Engineer: The target is the chaperone protein YajL from Lentisphaerota: MNSRKIVIVLAEGFEETEAVATADVLKRLGFQVSMAGLNSERVRSSAGLTVLADLLFRDADLAQADALVLPGGLPGASHLRSSPEVMDALRFMTEHGKVVAAICAAPIAIERAGLTKGKKVTGYPGSNKDIPGLEYTGNRVERDGLLVTAKGPGVSFEFAAAIALALGVPQDRIDAVLNGMFVLR

The starting minibinder is: MIFDFTDRSDSPEGRRERAIASIAWKLYRKVRREARKRGGSPKEILSIYRLLLRAVLLAAEARR

A model of the two together, with the target as the first chain:
Amino acid sequence: MNSRKIVIVLAEGFEETEAVATADVLKRLGFQVSMAGLNSERVRSSAGLTVLADLLFRDADLAQADALVLPGGLPGASHLRSSPEVMDALRFMTEHGKVVAAICAAPIAIERAGLTKGKKVTGYPGSNKDIPGLEYTGNRVERDGLLVTAKGPGVSFEFAAAIALALGVPQDRIDAVLNGMFVLR
Amino acid sequence: MIFDFTDRSDSPEGRRERAIASIAWKLYRKVRREARKRGGSPKEILSIYRLLLRAVLLAAEARR
């Protein structure tokens, strides 16, 4: 029974492909996906789309969430990294053995929360240029236990699949959804 | 299993677990906010949080 809850955080300047494709795949897998606006329910993407989030991030009940997902984008990822509420949420999720996922530039927020030490991490090349303690493997997707990271927008479907795997979804169910979406594999 | 917040049913057990789960996140935020004011270490913060959460769980057990 897949009634598990996913929270995706939308900061001003978020990458819309990463947010929406990840939500789409996870919803098709039966997850309850909520889009939480970091500071406003109306959130503008990096490409200029205005999205109405399901709720404000401060109102999200992370104890009920099984995964916390950070889309990239600039300045979206920078806003995530600068938010004390996001830092607390990331640490809370990790303390309670829950999935934390970040794509593109968003792994810089994972690093700020202190969650990348000793972990295999990937991200958008160059987004870590001023963060000496954050090294990227360069792979399209990395999963290190309950930490899932990915390189950028074109990896969004693989990223969602890795989140689902970390949450215990059988590979054959993931394959069925991605095949039905005609994802090139 | 004690911190398994996955029961989302309308049963009395499910409602209690959701209530406890909501307290856990609110408590964590309060502890972190106080630590930012005082400059507490991450280890101290987690110790305080775990102690307080355990007390809340014990109080919830006592009301059964």

Analyst: Every structure and outcome here comes from a structural model, so it is plausible but unverified.

Engineer: What does D7I/W25Y/Y28W do? Binder D7 has no lasting contact. W25 hydrogen-bonds to the target's A60 backbone and lies against D61, L62, D88, A89 and F92, while Y28 meets D88, R91 and F92.

Analyst: It is a predicted loss. The binder has no reliable placement, so the contacts cannot say which change is responsible.

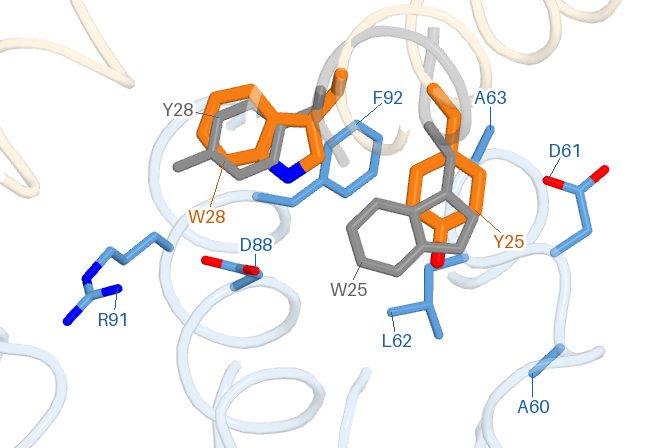
Binder changes W25Y/Y28W near target L62, D88 and F92, with old side chains gray, new ones orange and target residues blue. Dashes in these pictures mark polar contacts in a single prediction; the description keeps to bonds found in a majority of the models.

Engineer: And Y28W/Y49F? Y49, on the binder's second helix, touches and hydrogen-bonds to target H96.

Analyst: This is expected to hurt, and the pose is again uncertain. Phenylalanine cannot make that bond, but neither change is isolated.

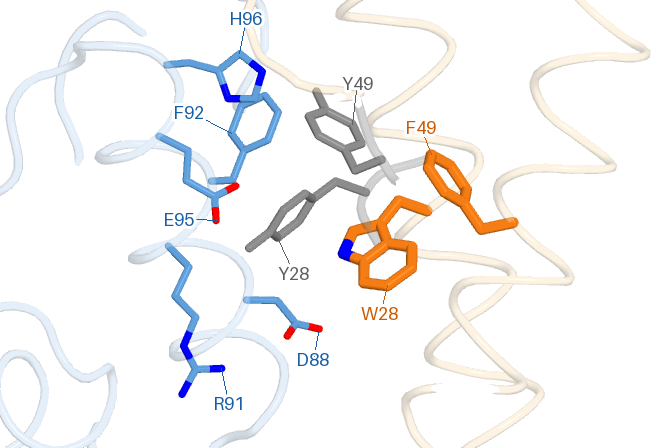
Y28W/Y49F with target D88, F92 and H96.

Engineer: What about Y28T/R32K/R36H? Both arginines, on the binder's first helix, form salt bridges with target D88.

Analyst: The modelled interface deteriorates, with no dependable pose. Three shorter side chains may reach the target's helix less well.

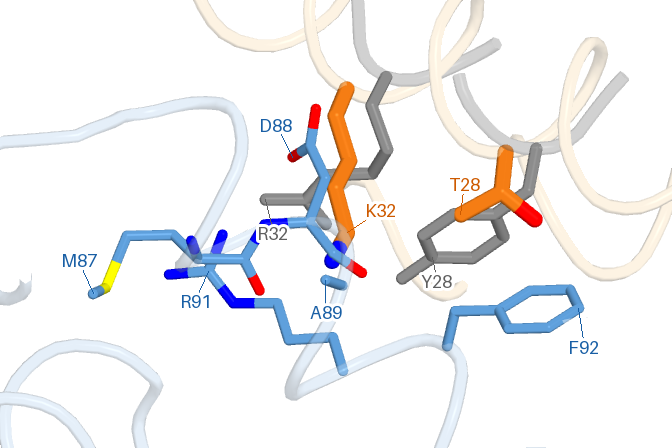
Y28T/R32K overlaid on the earlier pose, near target D88, R91 and F92.

Engineer: Next is D4N/W25Y/Y28W. Binder D4 sits in the opening loop, without a steady partner.

Analyst: That is a predicted gain and becomes the best design so far. N4 grazes target H96 and K98, and Y25 rests on D61, L62 and F92. W28 keeps the old tyrosine's neighbours and hydrogen-bonds to the D88 backbone, while binder S22 gains a bond to target Q64. The same aromatic swap lost alongside D7I, so the accompanying loop change seems to matter.

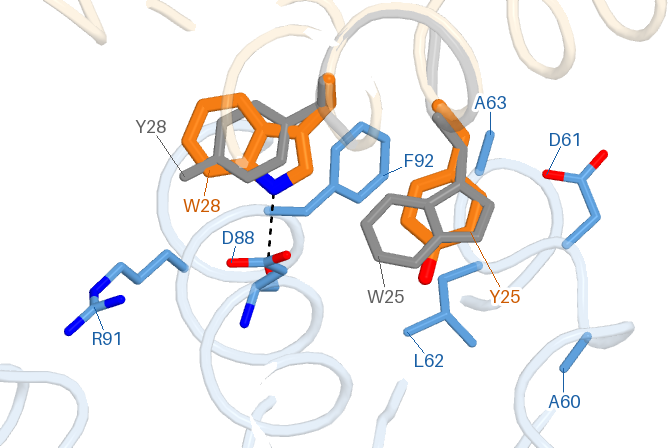
W25Y/Y28W with target D61, L62, D88 and F92.

Engineer: From there, Y25F/R32D? Y25 covers target D61, L62 and F92, and R32 pairs with D88.

Analyst: A large loss is predicted, and the binder finds no clear position. Aspartate could repel target D88, though the missing tyrosine hydroxyl may also count.

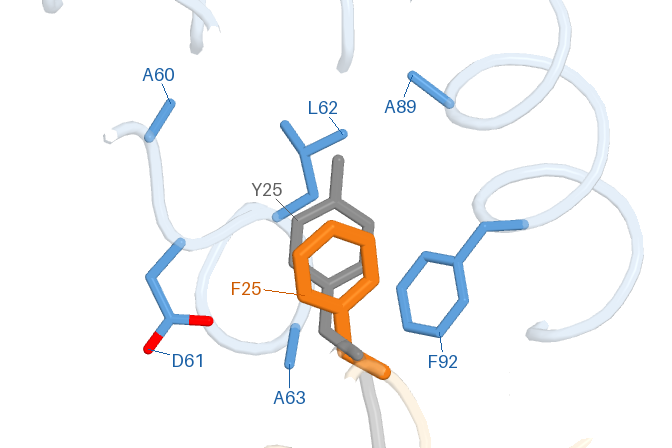
Y25F with target D61, L62 and F92.

Engineer: How about N4Q/Y25D, changing the light touch on target H96 and the ring over L62 and F92?

Analyst: It is predicted to be very damaging, leaving the pose unresolved. Aspartate probably suits neither that nonpolar patch nor the acidic target D61 beside it.

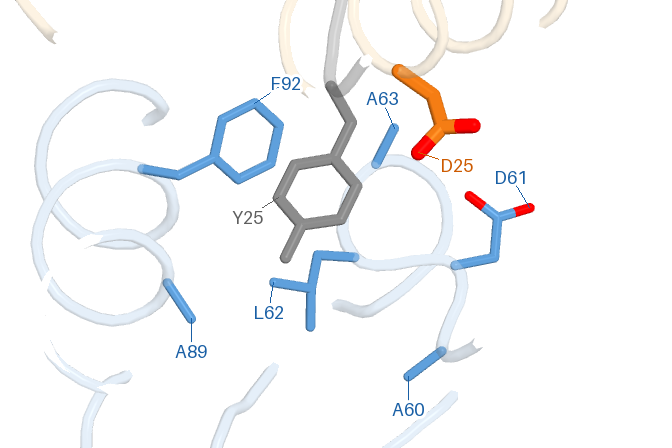
Y25D with target D61, L62 and F92.

Engineer: What of F5D/R8E/W28M? Binder F5 leans on target H96, R8 bonds to the Q64 backbone and pairs with D66, and W28 spans D88, R91 and F92.

Analyst: The modelled interface deteriorates. The binder shifts, its D5 and E8 hold nothing steadily, and M28 retains only target F92. Losing two rings and reversing a charge near D66 could each contribute.

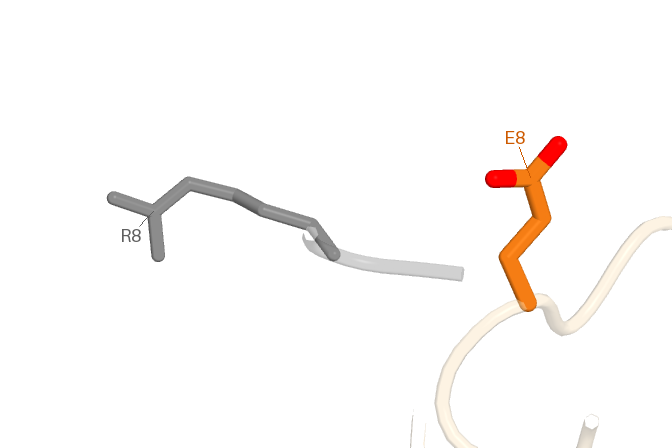
R8E, with the old binder overlaid on the new pose and no target residue near enough to draw.

Engineer: And R8F/R29K/L53F? Besides R8's links, binder R29 bonds to the target's R58 backbone, and L53 brushes H96.

Analyst: These are expected to hurt badly, and no trustworthy pose emerges. One possible cause is that phenylalanine cannot reproduce R8's polar contacts.

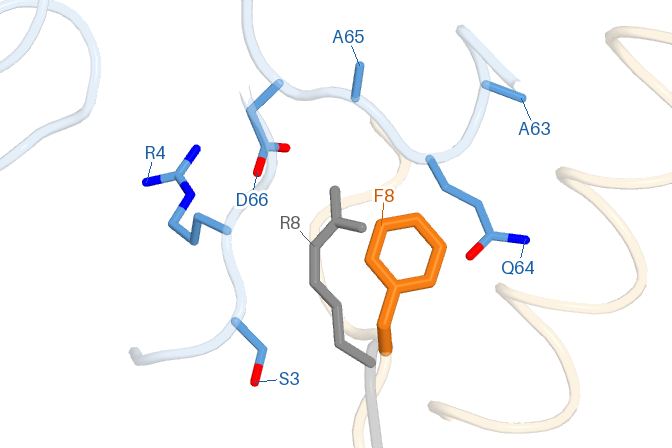
R8F with target Q64 and D66.

Engineer: Then F5L/R18Y/S22K? F5 touches target H96, R18 holds Q64 through its own backbone and by packing, and S22 hydrogen-bonds to D61 and Q64.

Analyst: The predicted loss is large, with the placement in doubt. A long lysine may not fit where serine bonds at close range.

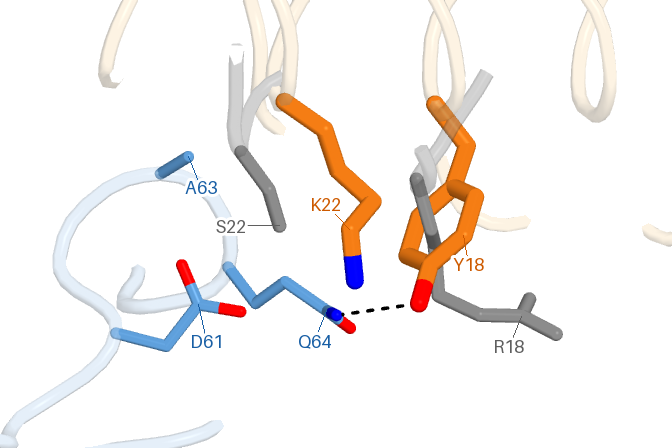
R18Y/S22K with target D61, A63 and Q64.

Engineer: What happens with R32L/L46A? R32 pairs with target D88, and L46, on the second helix, sits against E95.

Analyst: It is a predicted loss. L32 still touches D88, without a salt bridge, A46 loses contact, and W28's backbone bond to D88 goes. Alanine may be too short to support this edge.

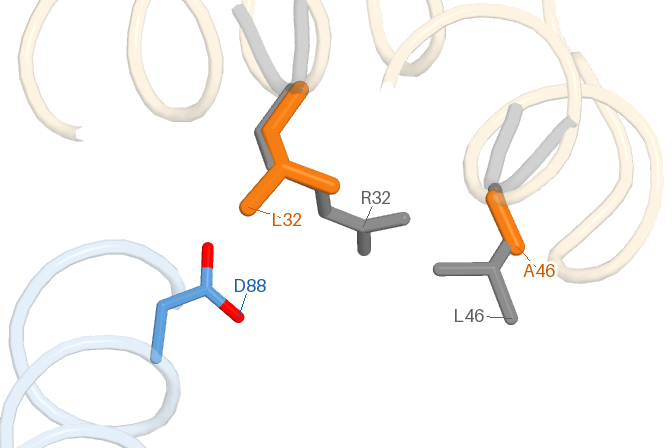
R32L/L46A near target D88, with the old binder overlaid on the new pose.

Engineer: And R8N/A21Y? R8 reaches target Q64 and D66, while A21 lies against A63.

Analyst: The modelled interface deteriorates sharply, and no pose is convincing. Tyrosine may crowd A63, and asparagine lacks arginine's reach and charge.

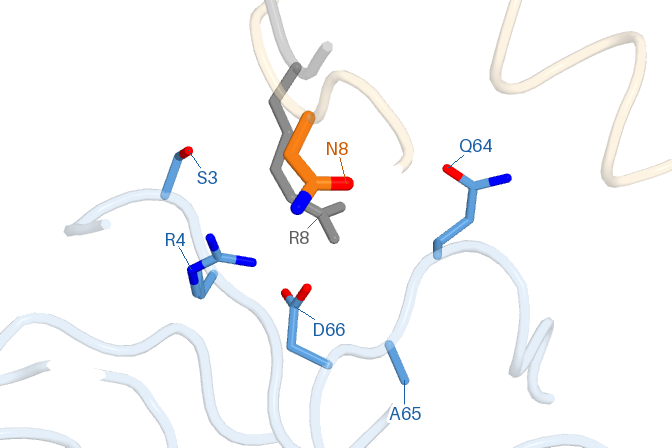
R8N overlaid on the earlier pose, near target Q64 and D66.

Engineer: What about L57Q/R64Q? These lie on the binder's second helix and at its tail, neither in steady contact with the target.

Analyst: They are predicted to be advantageous and are carried forward. Neither glutamine makes a lasting contact. Elsewhere, binder F5 gains target A63, Y25 gains A89 and W28 gains E95, while two backbone hydrogen bonds disappear. The effect looks indirect, and the contacts do not explain it.

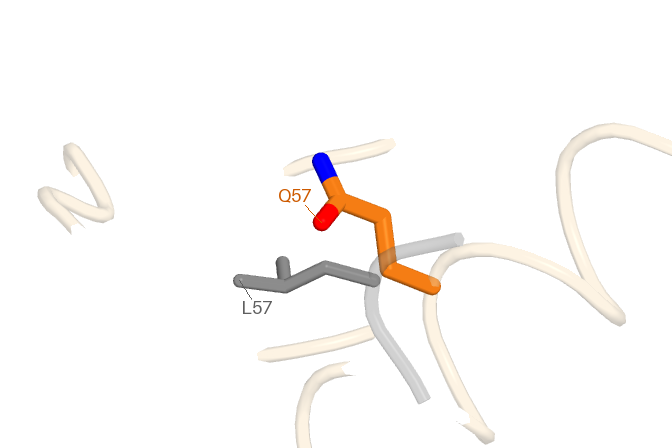
L57Q, with no target residue near enough to draw.

Engineer: On that design, R8K/Y25R? R8 now just sits near the like-charged target K5, and Y25 covers D61, L62, A89 and F92.

Analyst: A large predicted loss, without a settled pose. A flexible, charged arginine is probably a poor substitute for a ring on that largely nonpolar patch.

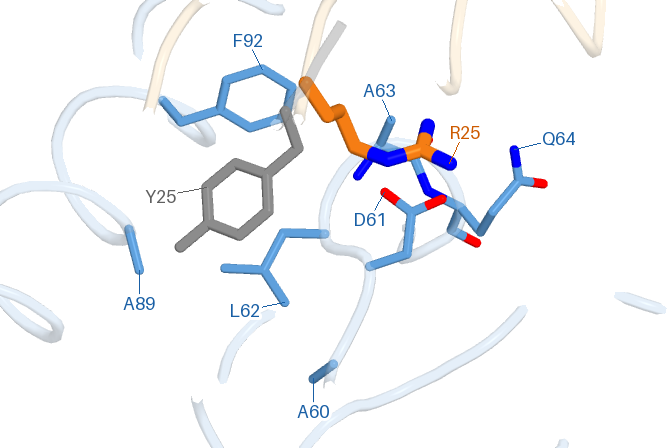
Y25R overlaid on the earlier pose, near target L62, A89 and F92.

Engineer: And F5W/W28N? Binder F5 touches target A63 and H96, and W28 stretches across D88, R91, F92 and E95.

Analyst: The pair is expected to hurt greatly. The pose moves, W5 lands on target L29, F31, V169 and P170, and N28 has no steady partner. The loop's new contacts apparently cannot make up for the missing central ring.

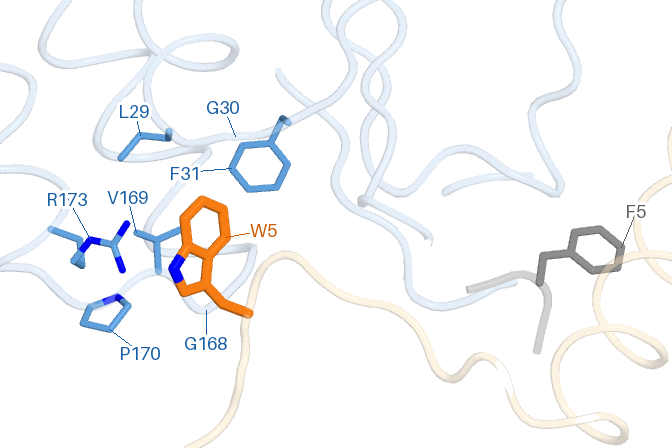
F5W near target L29, F31, V169 and P170, with the old binder overlaid on the new pose.

Engineer: How does R8H/R36M fare? R8 is near target K5, and R36 forms a salt bridge with D88.

Analyst: It is predicted to be highly damaging, and the docking is uncertain. Methionine cannot pair with D88, which may be part of the cost.

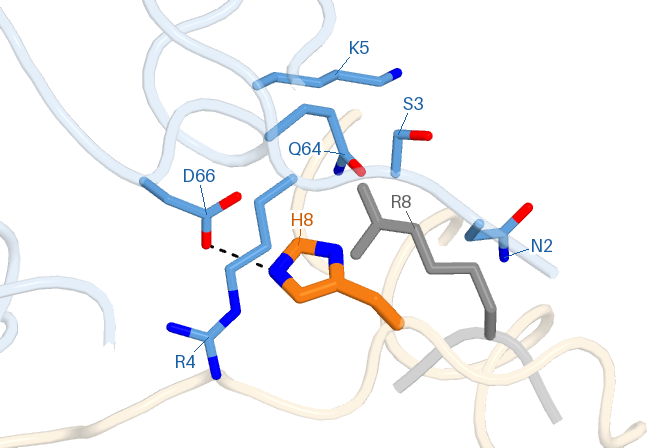
R8H with target K5, Q64 and D66.

Engineer: What about E17R/W28Y/L46A? Binder E17 has no regular partner, W28 spans target D88 to E95, and L46 also touches E95.

Analyst: The modelled interface deteriorates greatly. Y28 bonds to the D88 and F92 backbones but no longer reaches R91 or E95. R17 and A46 hold nothing, and binder R50 loses its salt bridge to E95. Losing these holds on E95 plausibly outweighs the added hydrogen bonds.

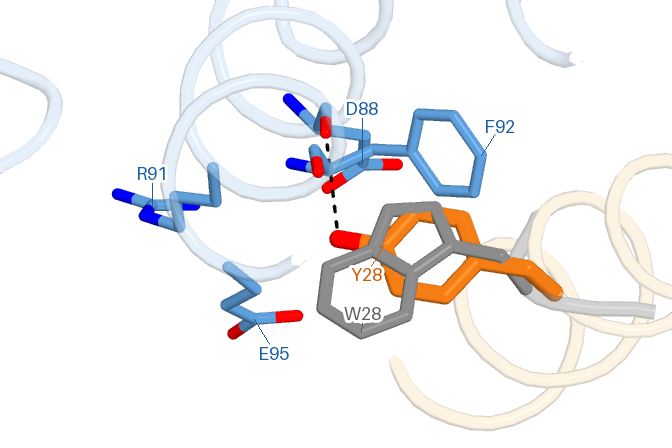
W28Y with target D88, R91, F92 and E95.

Engineer: And R32A/Y49F? R32 pairs with target D88 but lies near the positive R91, and Y49 hydrogen-bonds to H96.

Analyst: This is expected to help, giving a new best design so far. A32 only skims D88, and F49 nestles against F92 and H96. Binder R18 and S22 regain bonds to target Q64 and D61 respectively, though W28 loses its bond to D88. Less repulsion and better nonpolar packing may both help. However, leucine at 32 and Y49F each appeared in losing combinations, so context seems important.

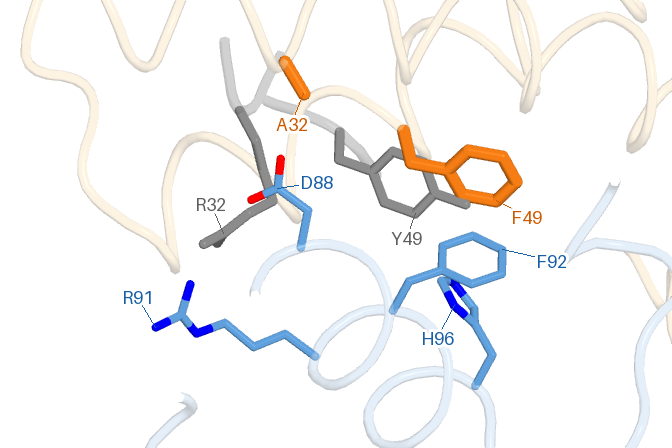
R32A/Y49F with target D88, R91, F92 and H96.

Engineer: Then F5Y/R8K/Y25W? Binder F5 now meets target A63, F92, H96 and K98, R8 again holds Q64 and D66, and Y25 covers D61, L62, A63 and F92.

Analyst: A large loss is predicted. The binder shifts, Y5 keeps only H96, now with a hydrogen bond, and K8 loses contact. W25 recovers its original contacts, but R18 lets go of target Q64 and S22 of D61. Weaker anchoring around Q64 may be the reason.

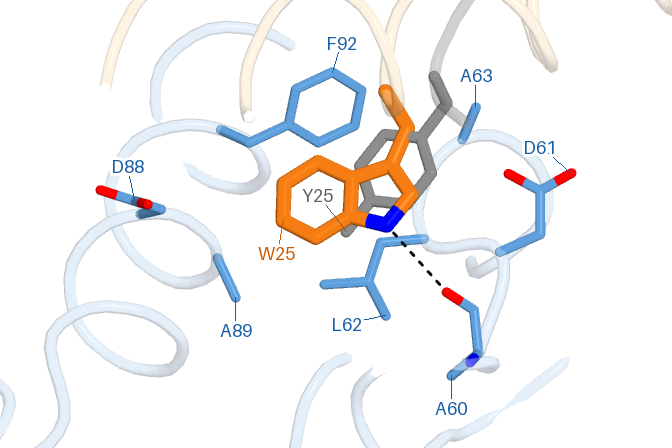
Y25W with target A60, L62, D88 and F92.

Engineer: Which design comes out best overall?

Analyst: The one carrying D4N/W25Y/Y28W/R32A/Y49F/L57Q/R64Q, a large predicted gain over the start, with a confidently modelled interface: MIFNFTDRSDSPEGRRERAIASIAYKLWRKVAREARKRGGSPKEILSIFRLLLRAVQLAAEARQ

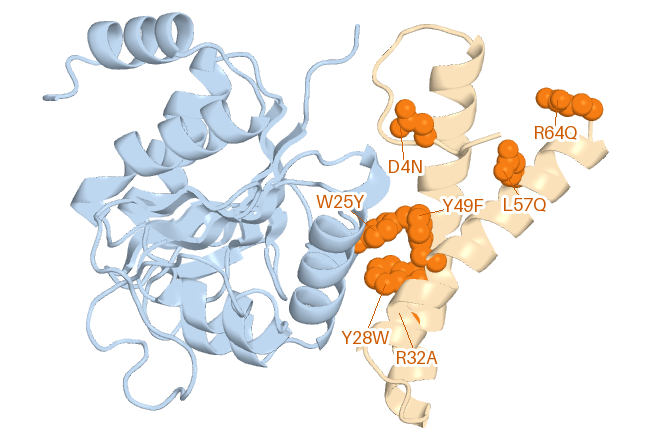
The final complex, with the target pale blue, the binder pale orange and side chains that differ from the start as orange spheres.

Engineer: So what does this target want from a binder?

Analyst: The predictions favor nonpolar and aromatic cover around target F92. On the binder, that means phenylalanine at 5 and 49 beside target H96, tyrosine at 25 over L62 and A63, tryptophan at 28 against D88, and leucine at 46 beside E95.

Around that core, they favor binder R8, R36 and R50 pairing with target D66, D88 and E95 respectively. Binder R18 and a small S22 hold target Q64, and R29 bonds to the R58 and A60 backbones. Position 32 can be alanine, at least alongside F49.

They disfavor replacing binder R8, putting a charge at 25, shrinking 28 or 46, and adding bulk at 21 or 22. All of these changes came in combinations, so the role of each position remains an inference.